How does a protein grip a surface that mixes aromatic rings, charged side chains and exposed backbone? Burying a ring is usually favorable, but a polar group stripped of its water needs a new partner. That is the problem facing a nanobody at this site on an MmcQ/YjbR family DNA-binding protein.

Target sequence: MADDVDAIFQRLKRLTAEAGLPDVEESTSYGNPALKVGGKSFVAVKNAETIVISISLDDKEHLLEMAPDVYFQTDHYVGWPHLPVRAAVIGDEELRLRLIGAWLFRAPKKLAAGFKDQARS

Starting nanobody: ELQLVESGGGLVQAGGSLTVSCAASGFTLSFYSMGWSRQAPGKERELVAAIITSGRTYYADTVKGRFTISRDNAKNTLYLQMNSLKPEDTAMYYCAKRVISDDTSKDYWGQGTQVTVSG

Co-folded model of the target and the binder:
């Protein structure tokens, strides 16, 4: 059980490094392993099955509608910019895209702008 | 002192309407995500409707189109208008000040008001 949480967290760390996301800090969010940028959590491992990402309310609603076998919501998360993800179902390529989006959602504007400029070059 | 006081519950016939109210004190209601949850006998409490600080609203699929959550910031009061009521809507209805955490038991709850739908 704890090993499964750590395995998911190592997966998140690997994918954020592969995406080249700067200034990522390991920490905790509400007692769960988390990755932060600018002091704000953008992703956490809630338990051995569930990753929670930061995301706009509009994007969250779209993902819940289009891919309910990957993304879900409990009552706790309704109306918050947090989206539970089934860790065993989401593939690395899609998860990497969600991690970039989550990082951009939370990052200080100057840092995010620098990352976007680098990606265009 | 933070308080949430629900009122307006009662007995209503199927197809009827009822409004329940929640008077908040000790905090400004519009600064928080607020919600109505319900619990029927033998069932878990479920979120029925929520209104967040921007005024955006959310509803359980079972009540969409029939229930409306709203707030009156001048009266610091939350409302749930329930139309086209069904016997399945019978429950204790709770007002909540919603708090983001891993444990929803940290939300602040009122005492509840009973809604009973007959017929």
């Amino acid at each position: 059980m704890a090993d499964d949480v750590d395995a998911i967290f190592q997966r998140l760390k690997r994918l954020t490094a592969e995406a080249g996301l700067p200034d990522v800090e390991e920490s905790t969010s509400y007692g769960n392993p988390a990755l932060k940028v600018g002091g704000k959590s953008f992703v956490a491992v809630k338990n051995a099955e569930t990753i929670v990402i930061s995301i706009s309310l509009d994007d969250k609603e779209h993902l819940l509608e289009m891919a309910p076998d990957v993304y879900f919501q409990t009552d706790h998360y309704v109306g918050w910019p947090h989206l539970p993800v089934r860790a065993a179902v989401i593939g690395d390529e899609e998860l990497r895209l969600r991690l970039i989006g989550a990082w951009l959602f939370r990052a200080p504007k100057k840092l995010a702008a620098g990352f976007k400029d680098q990606a265009r070059s | 002192e933070l308080q949430l006081v629900e009122s307006g519950g009662g007995l209503v016939q199927a197809g009827g309407s009822l409004t329940v109210s929640c008077a908040a004190s000790g905090f400004t209601l519009s600064f928080y995500s607020m919600g109505w949850s319900r619990q029927a006998p033998g069932k878990e409490r479920e979120l029925v409707a929520a209104i967040i600080t921007s005024g955006r609203t959310y509803y359980a699929d079972t009540v969409k189109g029939r229930f409306t959550i709203s707030r009156d910031n001048a009266k610091n009061t939350l409302y749930l208008q329930m139309n086209s009521l069904k016997p399945e809507d019978t429950a204790m209805y709770y007002c909540a000040k919603r708090v983001i955490s891993d444990d929803t038991s940290k939300d602040y709850w009122g005492q509840g008001t009973q809604v009973t739908v007959s017929g």

All structures and binding effects here come from computation, not measurement. Numbering runs sequentially along each chain and follows no antibody scheme.

The target offers the rings of Tyr30, His76, Tyr77, Trp80 and His82, the acids Asp58 and Glu61, and the basic Lys46. The nanobody meets the site with its three binding loops, CDR1 to CDR3, and framework residue Leu47. Every swap is made in the nanobody, and each variant is compared with the template, the best design so far.

## Variant 1

Q: What happens with Arg56 to Lys in CDR2 and Asp102 to Asn in CDR3?

A: The pair is predicted to be harmful, so the start remains the template. Arg56 forms salt bridges with target Asp58 and Glu61, whereas Lys keeps only Glu61. Asp102 rests against target Tyr30, hydrogen-bonds to Asn32 and pairs with Lys46, while neutral Asn merely grazes them. Either loss of charge pairing could matter.

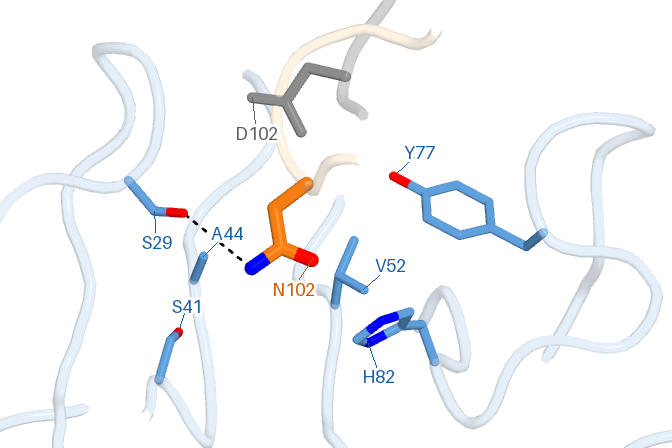
Asp102 to Asn, with the old side chain in gray overlaid on the new pose, the new one in orange, and target residues including Ser29 and Tyr77 in blue. The close-ups each come from a single predicted structure, whose polar contacts are dashed; the description keeps to bonds found in a majority of the models.

## Variant 2

Q: What about Val99 to Gly with Asp102 to Gln, both in CDR3?

A: This is predicted to be very harmful, and is dropped. Val99 only brushes target His76 and Trp80, but glycine may loosen the loop, while Gln lacks the charge that pairs with target Lys46. The variant cannot be placed reliably, so its contacts are unknown.

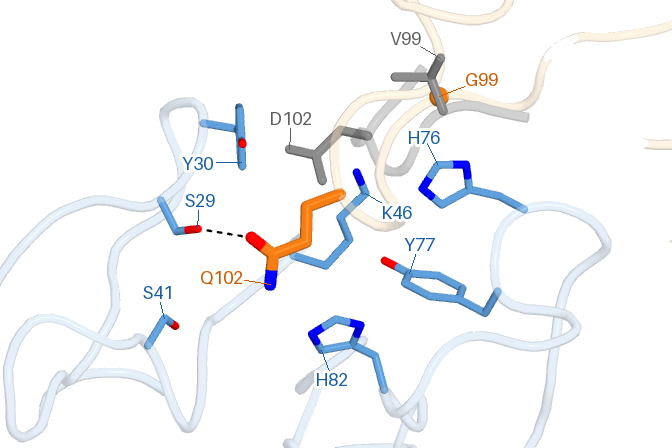
Asp102 to Gln and Val99 to Gly, with target Tyr30, Lys46 and His76.

## Variant 3

Q: How does CDR3 take Ser101 to Asp and Asp107 to Thr?

A: The swaps are predicted to be harmless, ranking about level, and the template stays. The backbone hydrogen bond from Ser101 to target His76 goes, as does the packing of Asp102 against target Tyr30 and Thr104 against target His76. Position 107 makes no lasting contact either way. The contacts do not explain why these losses cost so little.

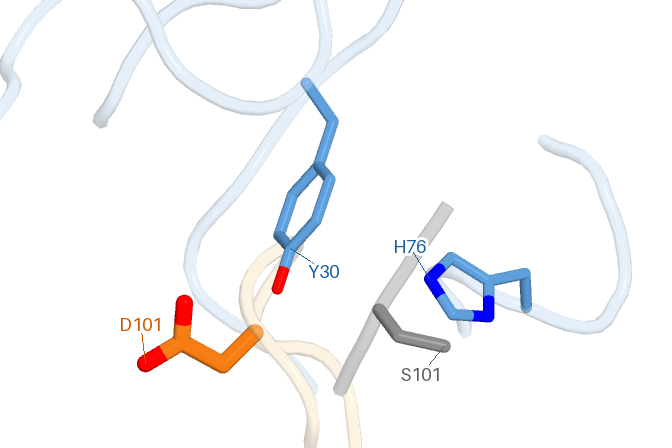
Ser101 to Asp, with target Tyr30 and His76.

## Variant 4

Q: What follows from Ser33 to Gln in CDR1 and Thr104 to His in CDR3?

A: Together they are predicted to be helpful, and both enter the template. Gln33 lies against target Trp80, as Ser did. His104 keeps threonine's contact with target His76, hydrogen-bonds to its backbone and also reaches Asp75, although the binder's Ile100 leaves His76. The larger, polar ring plausibly contributes, but neither swap is tested alone.

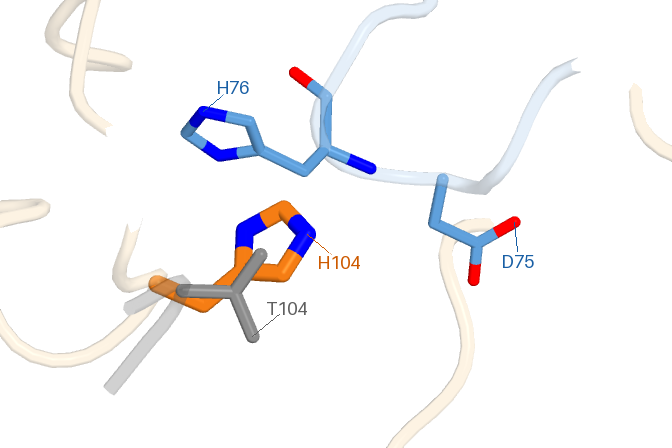
Thr104 to His, with target Asp75 and His76.

## Variant 5

Q: In CDR2, what do Arg56 to Trp and Tyr58 to Leu do?

A: They are predicted to be severely harmful, and the template stands. Trp cannot replace arginine's salt bridges to target Asp58 and Glu61, and Leu lacks the flat ring that covers target Val78 and Gly79. With no trustworthy arrangement of the new complex, both explanations remain inferences.

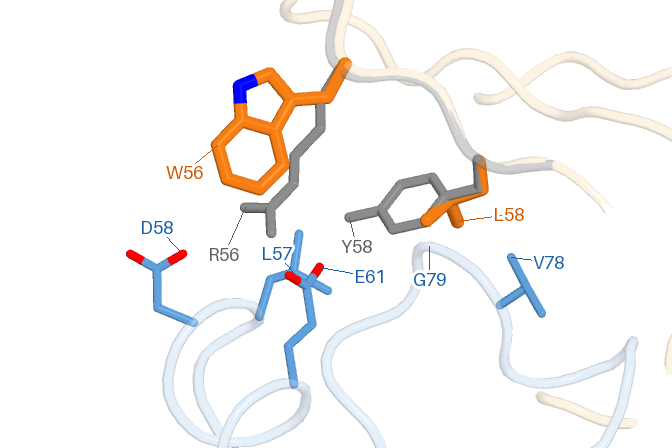
Arg56 to Trp and Tyr58 to Leu, overlaid on the template's pose, with target Asp58, Glu61, Val78 and Gly79.

## Variant 6

Q: How does Gln33 to Leu fare alongside Arg98 to His in CDR3?

A: The predicted effect is very harmful, so neither is kept. In the template, Gln33 touches target Trp80, and Arg98 hydrogen-bonds to the backbone of target Asp75, His76 and Val78. Histidine is probably too short to span those carbonyls, though no dependable structure emerges to show it.

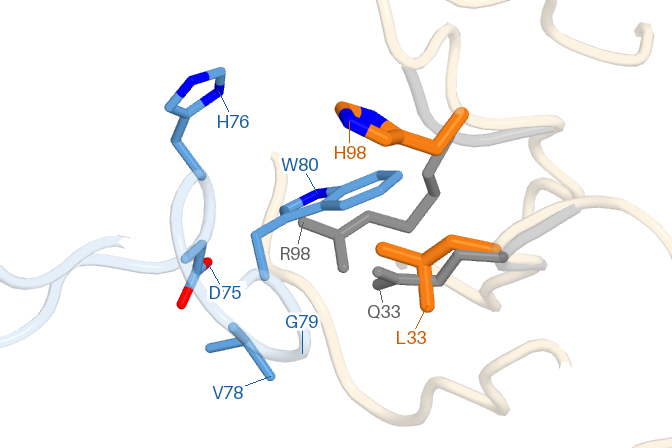
Arg98 to His and Gln33 to Leu, overlaid on the template's pose, with target Asp75, His76, Val78 and Trp80.

## Variant 7

Q: And Gln33 to Asn with Arg98 to Tyr?

A: This too is predicted to be very harmful, leaving the template unchanged and the variant's position uncertain. Asn shortens the side chain beside target Trp80. Tyr brings a lone hydroxyl, likely a poor substitute for arginine's fan of donors along the target backbone.

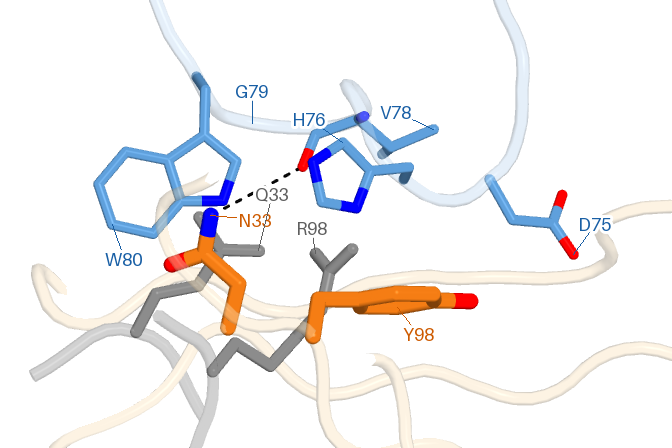
Arg98 to Tyr and Gln33 to Asn, with target Asp75, His76, Val78 and Trp80.

## Variant 8

Q: What comes of Gln33 to Leu with His104 to Trp?

A: A strongly harmful effect is predicted, and the pair is set aside. Greasier side chains replace Gln33, beside target Trp80, and His104, bonded to the backbone of target His76. Lost polar interactions may matter, but without a credible model of the complex neither swap can be singled out.

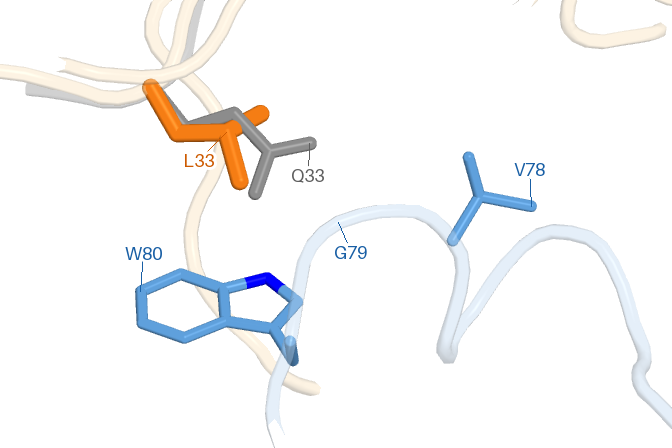
Gln33 to Leu, with target Val78, Gly79 and Trp80.

## Variant 9

Q: Where does Gln33 to Met with Arg98 to Tyr land?

A: Far below the template: it is predicted to be very harmful, and finds no definite placement. Met is about as long as Gln and could plausibly still lie against target Trp80. Suspicion therefore leans toward the loss of arginine's bonds to the target backbone.

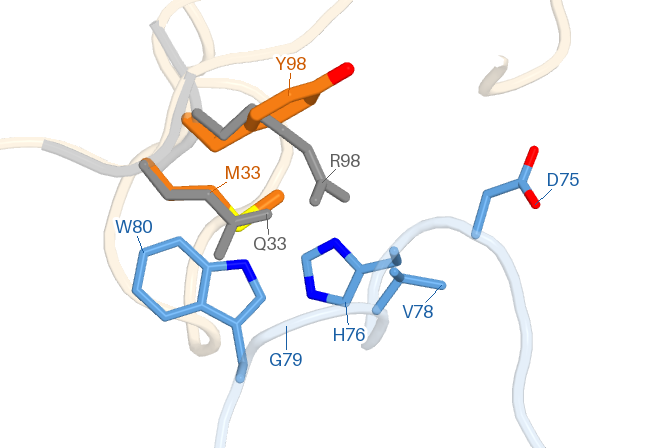
Arg98 to Tyr and Gln33 to Met, overlaid on the template's pose, with target Asp75, His76, Val78 and Trp80.

## Variant 10

Q: What if Gln33 to Leu comes with Arg98 to Asn?

A: The combination is predicted to be highly harmful and is discarded. Asn can donate hydrogen bonds, but it is neutral and probably falls short of the target carbonyls that Arg98 reaches. Leu also changes the shape facing target Trp80. The new contacts cannot be established.

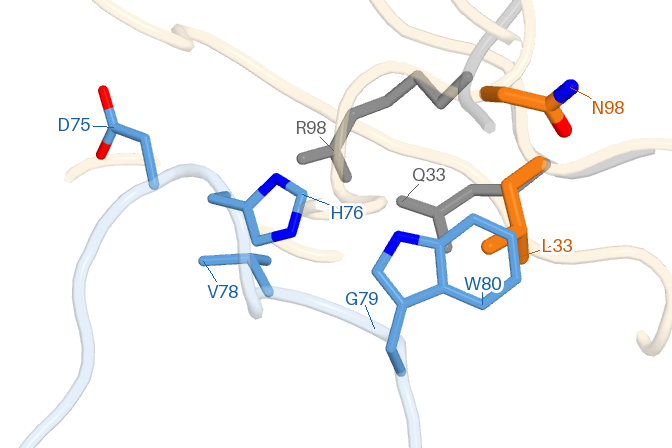
Arg98 to Asn and Gln33 to Leu, overlaid on the template's pose, with target Asp75, His76, Val78 and Trp80.

## Variant 11

Q: What should we expect from Arg98 to Met and His104 to Tyr?

A: They are predicted to be very harmful, and the template holds. Both original residues hydrogen-bond to the backbone of target His76. Met retains much of arginine's length but none of its side-chain donors, and Tyr moves the polar group farther out. These changes may unseat CDR3, but the bound geometry is unresolved.

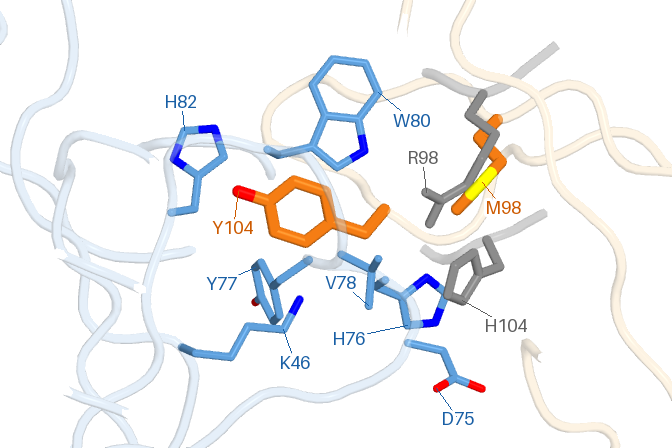
Arg98 to Met and His104 to Tyr, with target Asp75, His76, Tyr77 and Val78.

## Variant 12

Q: How does the site respond to Ile52 to Arg in CDR2 and Asp102 to Lys?

A: The swaps are predicted to be severely harmful, and neither carries forward. Ile52 sits against target Gly79, while Asp102 pairs with target Lys46 and hydrogen-bonds to Asn32, His76 and Tyr77. No convincing complex results, but Arg may crowd that glycine and the new Lys may repel target Lys46.

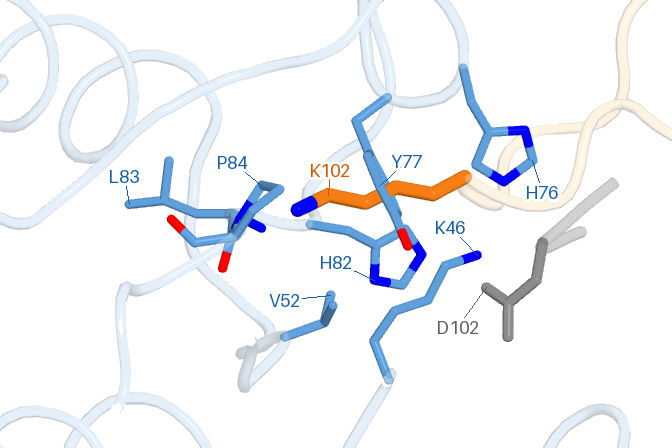
Asp102 to Lys, overlaid on the template's pose, with target Lys46, His76 and Tyr77.

## Variant 13

Q: What of Arg98 to Asn with Ile100 to Val?

A: Very harmful is again the prediction, so the template stays. Ile100 leans on target Trp80 and bonds through its backbone to target Tyr30. Val may thin that packing just as Asn withdraws arginine's reach, although the variant's placement is too uncertain to tell.

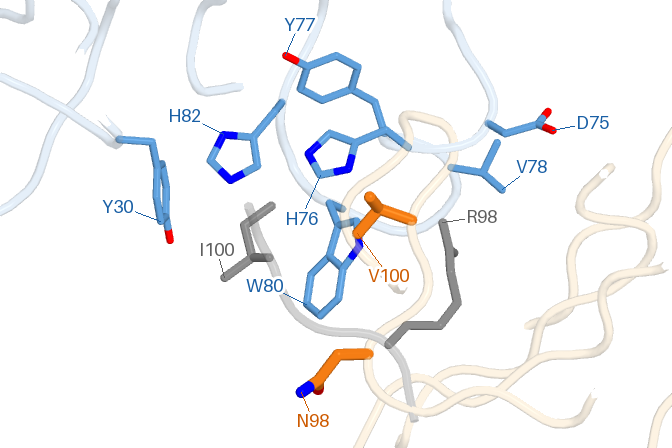
Ile100 to Val and Arg98 to Asn, overlaid on the template's pose, with target Tyr30, His76 and Trp80.

## Variant 14

Q: How do Arg98 to Lys and Ser101 to Gly compare?

A: They are predicted to be strongly harmful, give no reliable complex, and are dropped. Lys preserves the charge but lacks the flat guanidinium group that bonds to the target backbone, suggesting that charge is not enough. However, Gly may also loosen the binder backbone where Ser101 bonds to target His76.

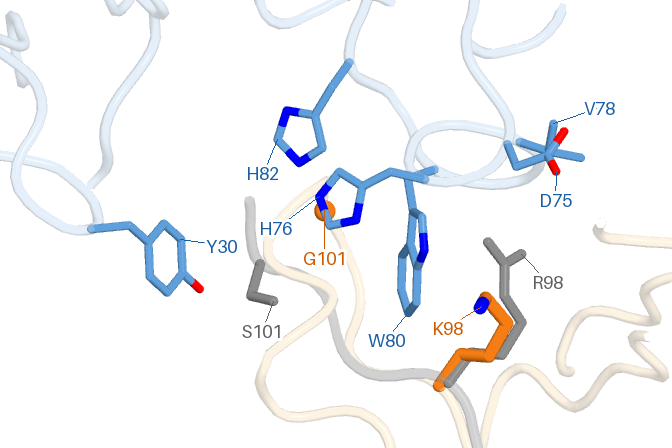
Arg98 to Lys and Ser101 to Gly, overlaid on the template's pose, with target Asp75, His76 and Val78.

## Variant 15

Q: What results from Gln33 to Trp and Arg98 to Ile?

A: The result is predicted to be very harmful, and the template is retained. The side chain of Ile cannot hydrogen-bond to target carbonyls, and Trp may be too bulky for glutamine's place beside target Trp80. How this variant would sit remains unclear.

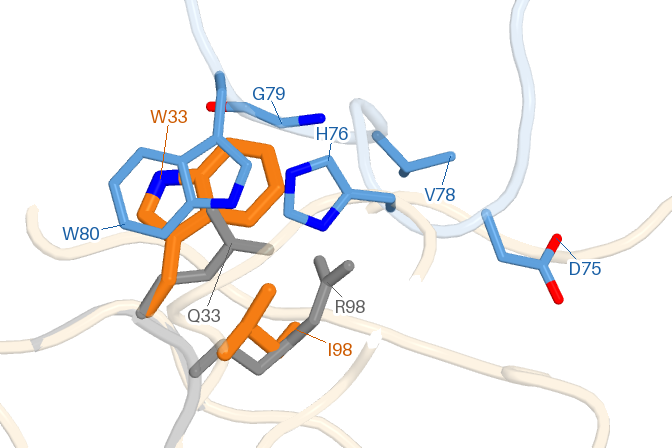
Gln33 to Trp and Arg98 to Ile, overlaid on the template's pose, with target Asp75, His76, Val78 and Trp80.

## Variant 16

Q: What happens with Arg56 to Thr and Arg98 to Pro?

A: This pair is predicted to be severely harmful and is not kept. It removes the charge that meets target Asp58 and Glu61 along with the donors that meet the target backbone. Proline may also bend the base of CDR3, though there is no settled structure to inspect.

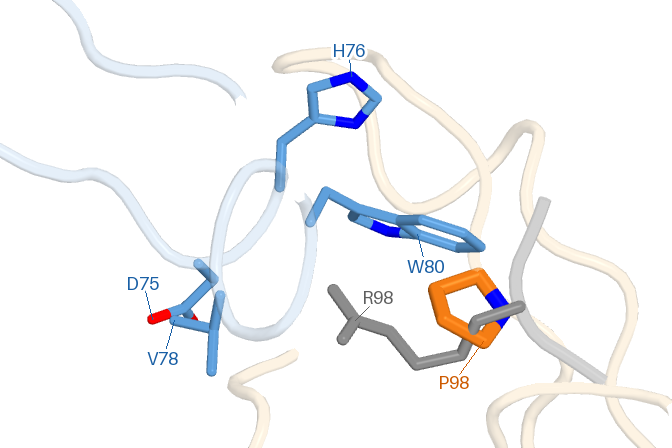
Arg98 to Pro, overlaid on the template's pose, with target Asp75, His76, Val78 and Trp80.

## Variant 17

Q: What do Asp103 to Ile and Ser105 to Pro do in CDR3?

A: They are predicted to be helpful, and this variant becomes the template. Asp103 only skims target His76, whereas Ile103 nestles against target Val52 and Tyr77 and makes a backbone hydrogen bond to the latter. Ser105 has no stable contact, while Pro105 rests on target His76.

Nearby, Ile100 gains contact with target Tyr77, and His104 now hydrogen-bonds to target Asn32. The loop appears to resettle and bury more nonpolar surface, with either swap possibly responsible.

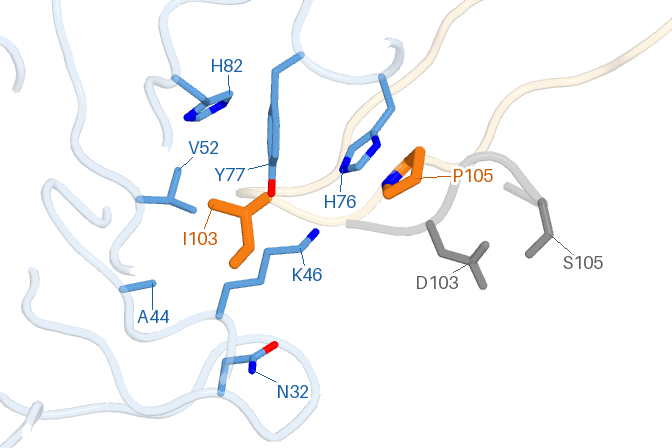
Asp103 to Ile and Ser105 to Pro, with the old binder overlaid on the new pose beside target Val52, His76 and Tyr77.

## Variant 18

Q: What about Phe31 to Ser in CDR1 with His104 to Trp?

A: The predicted effect is helpful, and both join the template. Neither residue at 31 holds a target contact. His104 touches target Tyr30 and Asn32; Trp extends that patch to Ser29, Ala44 and Lys46, trading the Asn32 hydrogen bond for one to the Ser29 backbone. The binder's Asp102 and Ile103 gain target Ser41, while Ile100 leaves target Tyr77.

His104 to Trp also appears in variant 8, with the opposite outcome. The resettled loop may now make room for the ring, or the partner swaps may account for the difference.

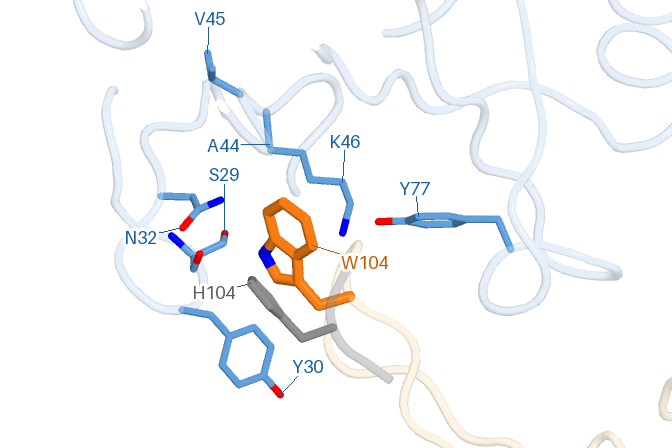
His104 to Trp, with target Ser29, Tyr30, Asn32, Ala44 and Lys46.

## Variant 19

Q: How do Ser101 to Ile and Pro105 to Ile fare?

A: They are predicted to be very harmful, so the template stands. Ile101 still touches target Tyr30 but loses serine's hydrogen bond to it. Ile105 keeps proline's contacts with target His76 and Trp80 but not Tyr77. Asp102 and Ile103 stop packing against target Ser41, and Ile103 also leaves target Val43. A shift in the loop may explain these losses, which a new bond from Gln33 to the backbone of target Val78 does not offset.

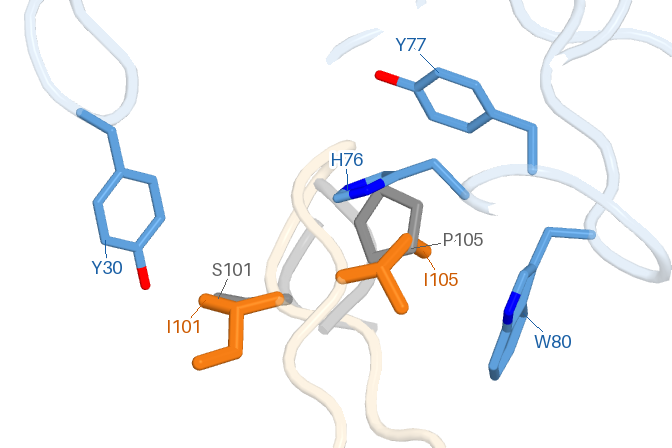
Pro105 to Ile and Ser101 to Ile, with target Tyr30, His76, Tyr77 and Trp80.

## What the target asks for

The best design overall is variant 18, predicted to be far better than the start, with a confidently modelled interface. It carries Phe31 to Ser, Ser33 to Gln, Asp103 to Ile, Thr104 to Trp (by way of His) and Ser105 to Pro.

Final nanobody: ELQLVESGGGLVQAGGSLTVSCAASGFTLSSYQMGWSRQAPGKERELVAAIITSGRTYYADTVKGRFTISRDNAKNTLYLQMNSLKPEDTAMYYCAKRVISDIWPKDYWGQGTQVTVSG

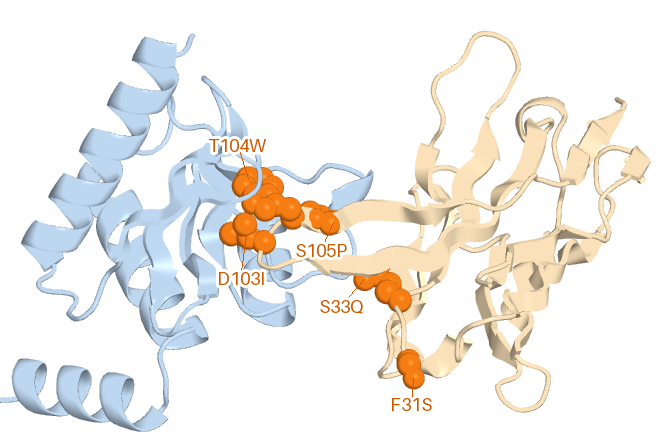
The whole final complex, with the target in pale blue, the binder in pale orange and side chains that differ from the start as orange spheres.

Because swaps come in pairs, preferences at single positions are inferred. The predictions favor Arg56 facing target Asp58 and Glu61, and Arg98 donating to the backbone of target Asp75, His76 and Val78. Around them, the binder's Gln33, Leu47, Ile52, Tyr58 and Ile100 cover the target stretch from Val78 to Trp80.

Farther along CDR3, they favor nonpolar Ile103 against target Val43, Ala44 and Val52, a broad Trp104 ring beside target Tyr30, and compact Pro105 against target His76, Tyr77 and Trp80. Small polar residues suit the preceding positions, with Ser101 bonding to target Tyr30 and Asp102 now to target Ser41.

The predictions argue against replacing either arginine, even with lysine, removing the acid at 102, or putting glycine at 99 or 101. Added hydrophobic bulk is favored only where it fits the target's surface and leaves the polar anchors with partners.